# A minibinder against a zinc ribbon protein, swap by swap

A tryptophan sits on one helix of our target, a zinc ribbon domain-containing protein, with leucines and charged residues for company. Facing it is an 80-residue helical minibinder. Every structure, gain, loss and draw described here is a computational estimate, not a measurement.

Target sequence: MRINMKPEEAKDILSDMRDQHLCFLESSENKDEWKKKYLKEAWACDSGAKALEKQIPCKPEEYVPDFPYNIFSTQKCAKCGTPVIGKKISKYCSECGQKIDWGEE

Starting binder: NQQRQQLIRELARNPRAYRRALRRARSSRAKIRLIKEVIAARQGRSLSEADLERLATQKLRLRRAFARGNRERVEDILDN

This is the structural model for those sequences.
Amino acid sequence: MRINMKPEEAKDILSDMRDQHLCFLESSENKDEWKKKYLKEAWACDSGAKALEKQIPCKPEEYVPDFPYNIFSTQKCAKCGTPVIGKKISKYCSECGQKIDWGEE
Amino acid sequence: NQQRQQLIRELARNPRAYRRALRRARSSRAKIRLIKEVIAARQGRSLSEADLERLATQKLRLRRAFARGNRERVEDILDN
Repeated sequence: MRINMKPEEAKDILSDMRDQHLCFLESSENKDEWKKKYLKEAWACDSGAKALEKQIPCKPEEYVPDFPYNIFSTQKCAKCGTPVIGKKISKYCSECGQKIDWGEE
Repeated sequence: NQQRQQLIRELARNPRAYRRALRRARSSRAKIRLIKEVIAARQGRSLSEADLERLATQKLRLRRAFARGNRERVEDILDN
């Protein structure tokens, strides 16, 4: 059996595991040695979820450039606001690494 | 009130719902109040108000340090 998993689902699973580890680390009843293990795992889950978030395509936002001073693009990355040009140049945002949803073809 | 107690019990057993509720709380005081309620629900036995305040403040600091990636601060909070 093969599990097919979209980046959004994988991100959500890792975020849930991170949150579960954080809740467990907050318990006053656990020993010090296991805390380092659960902290490492929480960091790994958090890092993985953040990386996967960038692979979930995000539609660019429209904006009106301040004319006549700048006409490079009418679209920007929805996550960081950096101007994006088109799918041939801006498959990913050059500043924050977010995958851009330019629509099918 | 019974609706709030039911909500708190749900948050106590559902980390995703808990995280969302913490994000929606607009202030540190609102977040600390929510954490105190969830701690009290998990313990099954009351802690003093001072202990609840201290623990909830510590847990909020832990989550903030973790979100910022400050590993040294997270370790400091867990050691105390």

That tryptophan is target W43. Each candidate makes a pair of swaps in the incumbent, the best binder so far. Swapped residues are always the binder's, and residues across the interface are marked as the target's.

## Binder helices 2, 4 and 5

L62→V and R63→K alter helix 4, where L62 grazes target E26 and R63 forms a salt bridge with it. Which binds more tightly, this candidate or the starting design?

Prediction: The starting design. The candidate cannot be placed confidently on the target. Both swaps preserve chemical character, so shape or reach may matter, but neither is tested alone.

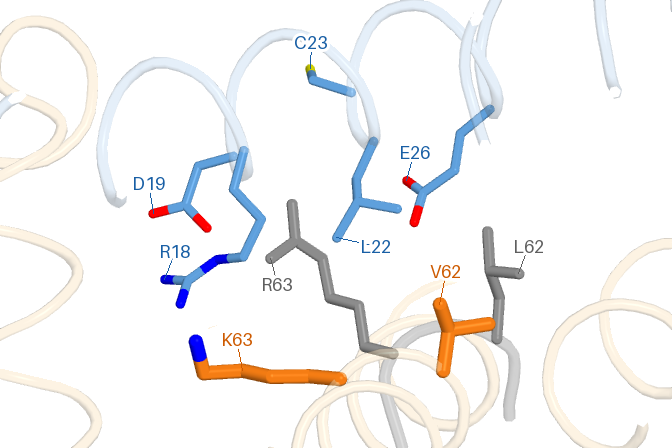
R63→K and L62→V near target D19, L22 and E26, with old side chains gray, new ones orange and target residues blue. Here and below, any dashes link polar atoms that lie close in one sampled model; the text follows the consensus of the predictions, so the two can differ.

Binder F66 nestles among target R18, L22, L39, A42, W43 and D46, while binder R71 leans on that same tryptophan. Are F66→Y and R71→I harmful or helpful to the complex?

Prediction: Very harmful, and no reliable pose emerges. Tyrosine's extra hydroxyl may fit poorly in a snug pocket, though losing the arginine could also contribute.

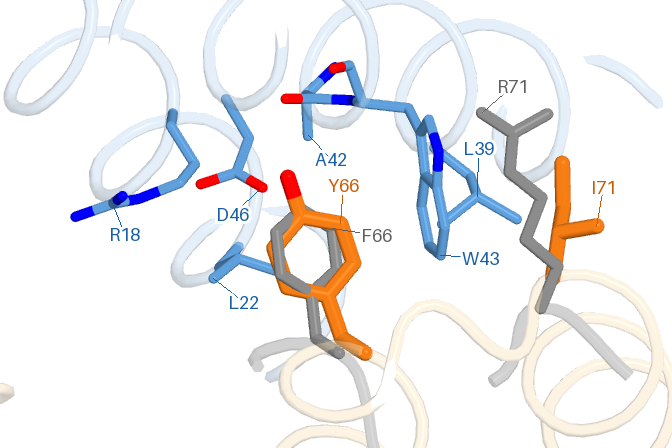
F66→Y and R71→I beside target L22, L39, W43 and D46.

On helix 2, P15 rests against target D19, Q20 and C23; on helix 4, A65 just reaches target W43. Would P15→L and A65→F tighten or loosen the grip?

Prediction: Loosen it greatly. The binder finds no convincing position. Both replacements are larger, so crowding is a plausible cause.

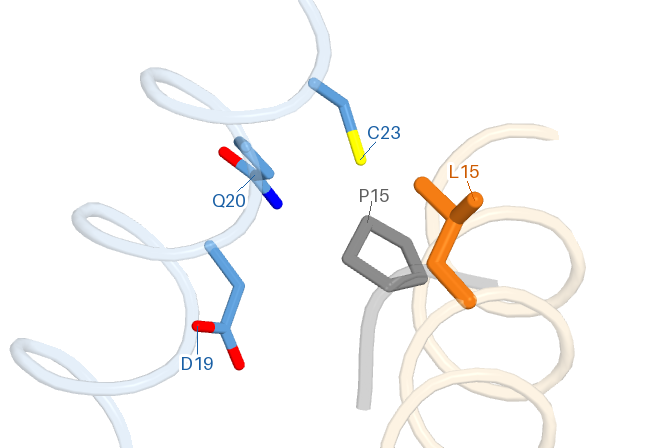
P15→L, laid onto the earlier pose, near target D19, Q20 and C23.

R16→E reverses a charge that pairs with target D16, and E75→D shortens a side chain that brushes target L39. Does the candidate or the incumbent hold more tightly?

Prediction: The incumbent. The candidate's placement is uncertain, but a glutamate facing the target's aspartates would probably turn attraction into repulsion.

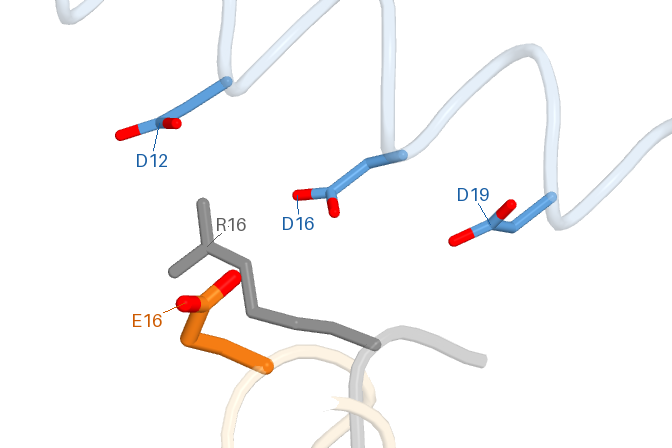
R16→E near target D12, D16 and D19.

## Helix 3 and the target's aspartates

K36, on binder helix 3, has no steady partner, and the loop residue N70 skims target W43. Do K36→L and N70→E help or harm?

Prediction: They help, and this becomes the incumbent. L36 settles against target C23, while E70 still only skims the tryptophan. The pose shifts: binder P15 and R16 lose contacts, binder K31 bridges to target D16 and D19, and binder I35 meets target D19. A nonpolar side chain beside cysteine may help draw helix 3 in, though the swaps cannot be credited separately.

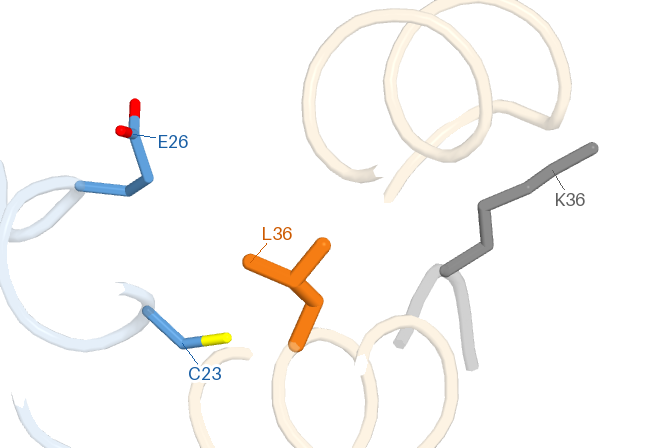
K36→L near target C23 and E26, with the old binder laid onto the new pose.

K31→D reverses the charge now paired with target D16 and D19, and L36→G removes the side chain touching target C23. Would the grip tighten or loosen?

Prediction: Neither, likely, so the incumbent stays. Neither new residue keeps a partner, but the pose shifts again, returning binder P15 to target Q20 and binder R16 to target D16. Helix 2 seems to make up for what helix 3 loses.

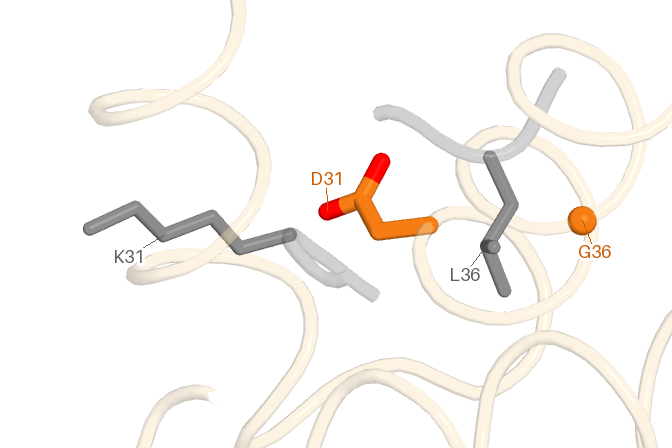
K31→D and L36→G, with the old binder laid onto the new pose and no target residue close enough to draw.

K31→N instead neutralizes that lysine, while I35→V trims a residue lying against target D19, Q20 and C23. Which binds more tightly, candidate or incumbent?

Prediction: The incumbent, by far. The candidate has no dependable pose. Losing charge and packing together may undermine helix 3, although the contacts don't explain why the previous, harsher pair is tolerated.

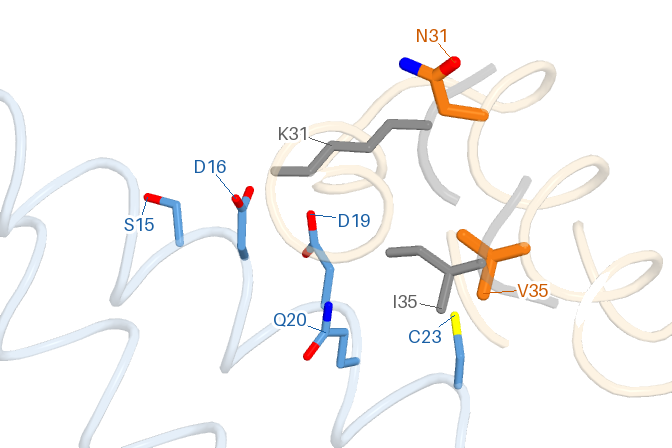
K31→N and I35→V, laid onto the earlier pose, near target D16, D19, Q20 and C23.

Binder R23 touches target D12 and bridges to target D16, and binder L62 now rests on target L22. Are R23→K and L62→A harmful or helpful?

Prediction: Roughly neutral, and neither is kept. Both positions lose their hold, but binder R45 and K59 gain hydrogen bonds to the target's backbone, which may compensate.

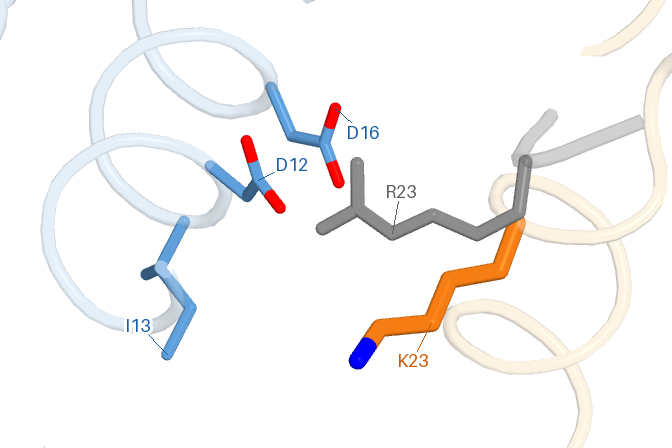
R23→K near target D12, I13 and D16.

I35→M changes the residue lying across target D19, Q20 and C23, and A67→D adds charge where alanine hardly reaches target D46 and K50. Would they tighten or loosen the grip?

Prediction: Tighten it, and both carry forward. M35 keeps isoleucine's partners and extends to target D16. D67 forms a salt bridge with target R18, despite the like charge of target D46 nearby, and binder Y18 gains a hydrogen bond to target Q20. Either the longer reach or the new charge pair could be responsible.

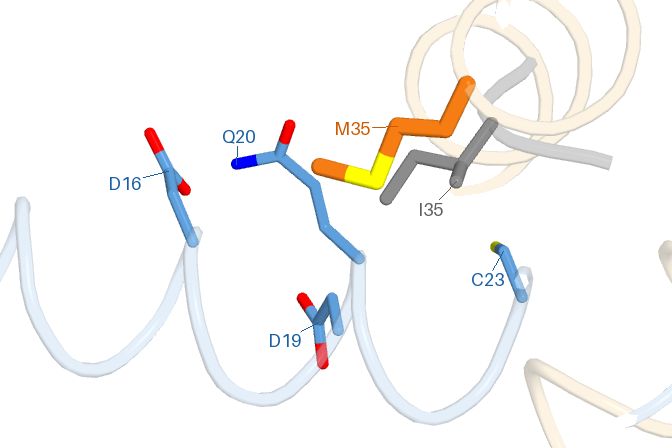
I35→M against target D16, D19, Q20 and C23.

## Around target E26 and Q20

Binder Q58 has no lasting contact, while its neighbor K59 lies along target L22, C23 and E26, hydrogen bonding to the leucine's backbone. Compare Q58→R plus K59→V with the incumbent: which binds more tightly?

Prediction: The candidate, which takes over. R58 forms a salt bridge with target E26, though target K31 is close. V59 gives up the hydrogen bond but keeps the packing partners. The pair seems to divide the work, with arginine supplying charge and valine a compact nonpolar surface.

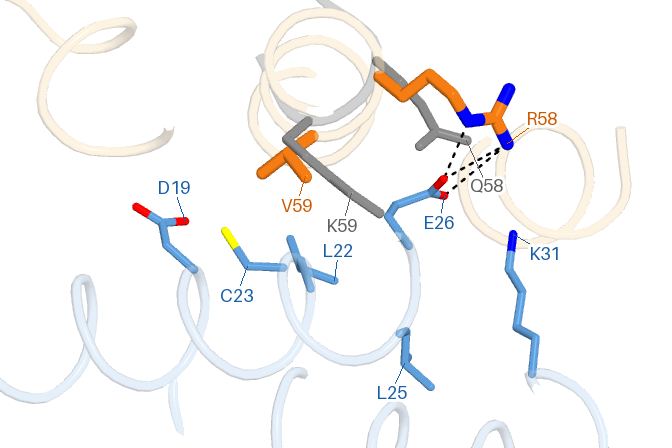
Q58→R and K59→V near target L22, C23, E26 and K31.

V59→L enlarges that valine beside target L22, C23 and E26. L78→W enlarges a residue that touches target L25 and L39 and has a backbone hydrogen bond to target K31. Helpful or harmful?

Prediction: Harmful. L59 keeps the same partners, while W78 spreads onto target E26 and K35 but loses the hydrogen bond. Binder L55 also leaves target S27. The added bulk may disturb the fit even as it touches more of the target.

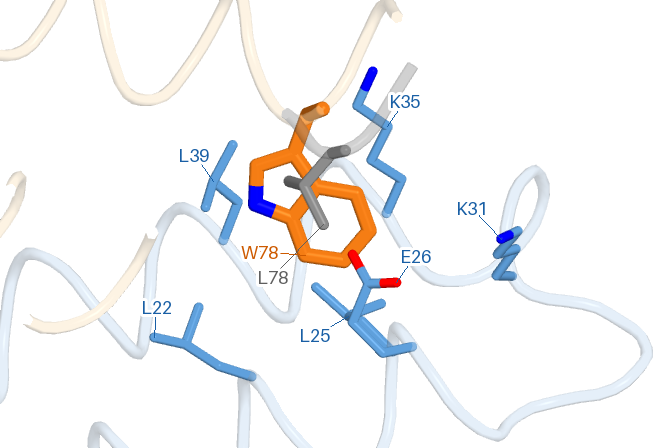
L78→W among target L25, E26, K31, K35 and L39.

Y18→E replaces a ring that both touches and hydrogen bonds to target Q20. M35→I reverts the methionine spanning target D16, D19, Q20 and C23. Does the grip tighten or loosen?

Prediction: Probably neither, and the incumbent remains. E18 keeps the hydrogen bond, and I35 loses only target D16. This suggests that methionine's extra reach is not essential.

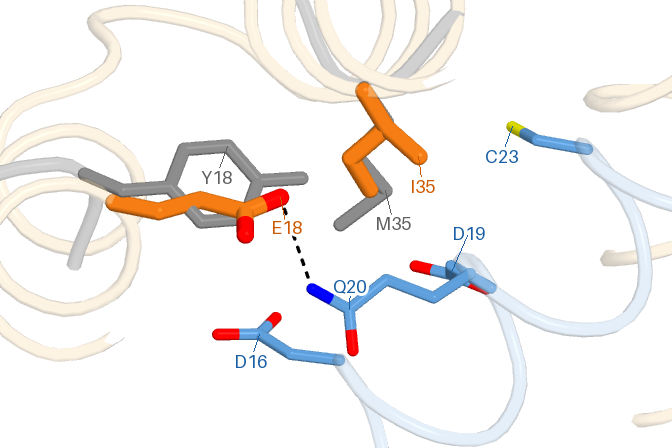
M35→I and Y18→E near target D16, D19, Q20 and C23.

## Binder position 63 and target D19

Binder R63 now bridges to target D19 while sitting near the positive target R18, and binder R45 grazes target S27. Which holds more tightly, the incumbent or a candidate with R45→S and R63→Q?

Prediction: Neither; they look equivalent, so the incumbent stands. S45 has no steady partner, and Q63 hydrogen bonds to target D19. Relief from repulsion may offset the lost salt bridge.

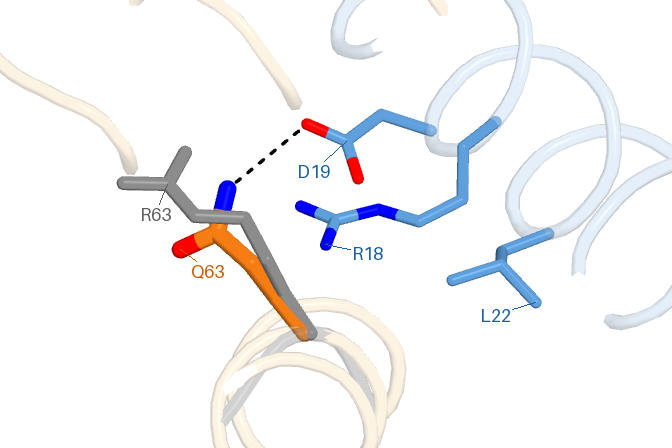
R63→Q near target R18, D19 and L22.

The same R63→Q now comes with L55→K, at a leucine resting on target E26 and S27. Does this pairing harm or help?

Prediction: It is roughly neutral and is set aside. Q63 again bonds to target D19, and K55 touches target E26 and bonds to its backbone. Binder Y18 loses target Q20, so gains and losses may cancel.

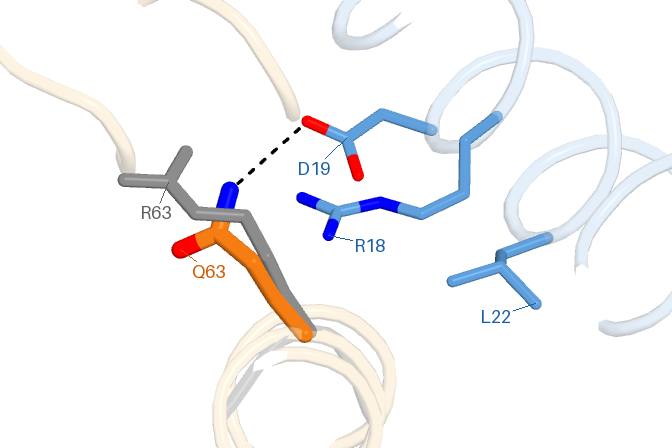
R63→Q in this pairing, beside target R18, D19 and L22.

R63→N puts a shorter amide opposite target D19, and Y18→T removes the ring touching target Q20. Would the grip tighten or loosen?

Prediction: Likely neither, leaving the incumbent in place. N63 hydrogen bonds to target D19, while T18 makes no stable contact. In this pose, a neutral polar residue at 63 apparently suffices, and the tyrosine looks dispensable.

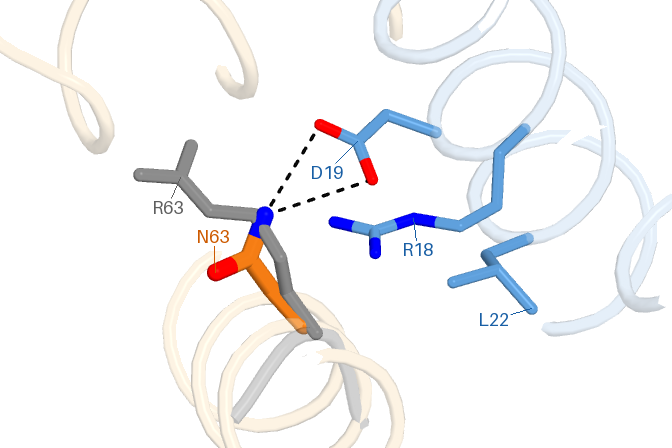
R63→N near target R18, D19 and L22.

## Target C23 and the rim

Binder L36 sits against target C23, and binder V74 against target L39 and W43. With L36→Y and V74→Y, does the candidate or the incumbent bind more tightly?

Prediction: The incumbent. Both tyrosines keep those partners, and Y36 adds a hydrogen bond to the cysteine's backbone. New salt bridges appear elsewhere, but binder Y18, I32 and L55 lose packing. The larger rings may nudge their neighbors off the target.

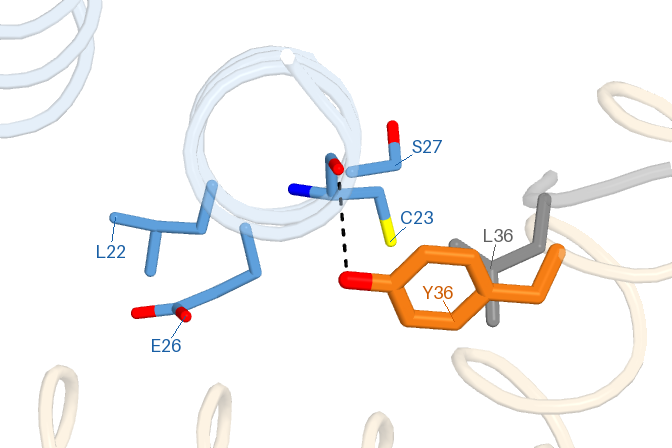
L36→Y near target L22, C23, E26 and S27.

Neither binder S27, in a loop, nor binder R61, on helix 4, has a steady target contact. Are S27→T and R61→E harmful or helpful?

Prediction: Neither, and the incumbent is unchanged. The new residues also stay clear of the target, which probably explains why even a charge reversal passes unnoticed.

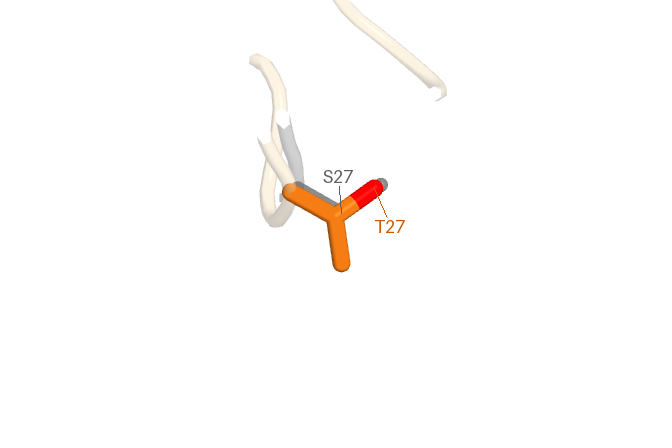
S27→T, with no target residue close enough to draw.

Binder R19 only brushes target I13, as binder R45 does target S27. Would R19→H and R45→L tighten or loosen the grip?

Prediction: Loosen it sharply, leaving no trustworthy pose. Such faint contacts don't explain the loss, especially as serine is tolerated at 45.

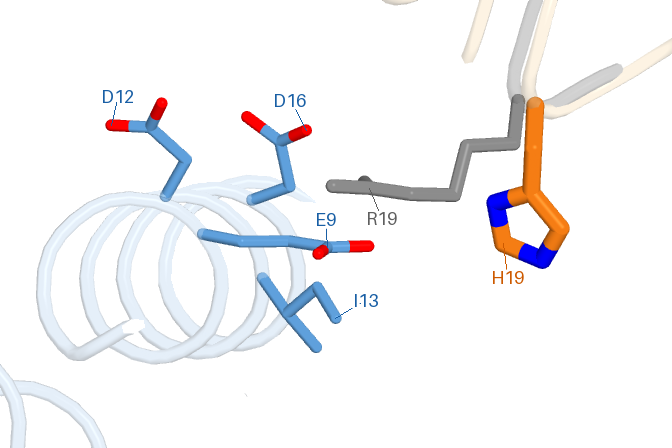
R19→H, laid onto the earlier pose, near target E9, D12, I13 and D16.

L36→S shrinks the residue on target C23, and D67→N neutralizes the one bridging to target R18 beside target D46. Which binds more tightly, candidate or incumbent?

Prediction: They look equivalent, and the incumbent stays. S36 scarcely reaches the cysteine, and binder I32 loses its packing. N67 hydrogen bonds to target R18 and retains a backbone bond to target K50. Escaping the nearby aspartate's repulsion may repay the lost salt bridge.

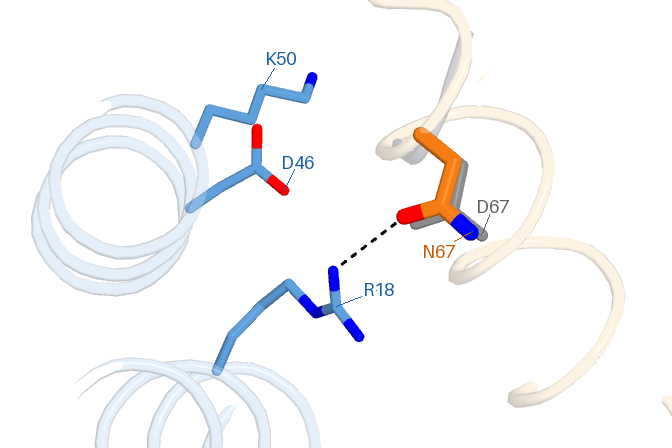
D67→N near target R18, D46 and K50.

## What this target wants

The best design overall carries I35→M, K36→L, Q58→R, K59→V, A67→D and N70→E. It has a confidently modelled interface and is predicted to bind far better than the start.

Final binder: NQQRQQLIRELARNPRAYRRALRRARSSRAKIRLMLEVIAARQGRSLSEADLERLATRVLRLRRAFDRGERERVEDILDN

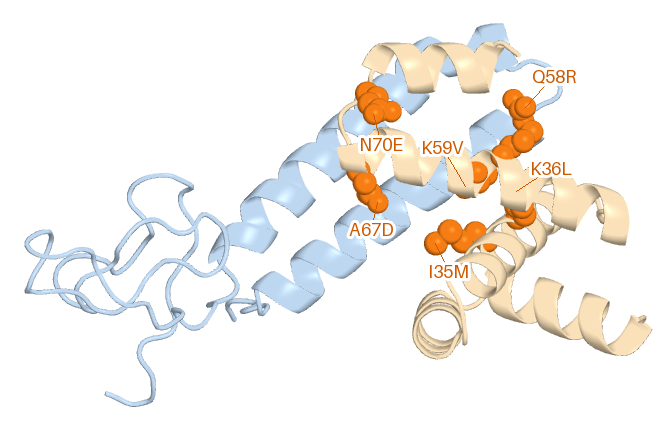
The whole final complex, with the target pale blue, the binder pale orange and side chains that differ from the start as orange spheres.

The predictions favor phenylalanine at binder position 66, in the pocket beside target W43, supported by V74 and L78 on target L39 and by R71 on the tryptophan. Around target C23, they favor methionine or isoleucine at 35, a compact valine at 59 and leucine at 36, although smaller residues are tolerated at 36.

The favored polar contacts pair binder R58 with target E26, binder K31 with target D16, and binder E75 and D79 with target K35. Positions 63 and 67 face target D19 and R18 respectively, and accept either a complementary charge or a neutral amide.

The predictions discourage extra bulk at positions that are already packed, an acid at 16 facing the target's aspartates, and pairing asparagine at 31 with valine at 35. They also caution against replacing R19 and R45 together, however lightly these touch. Because every candidate changes two residues, each preference for a single position remains an inference.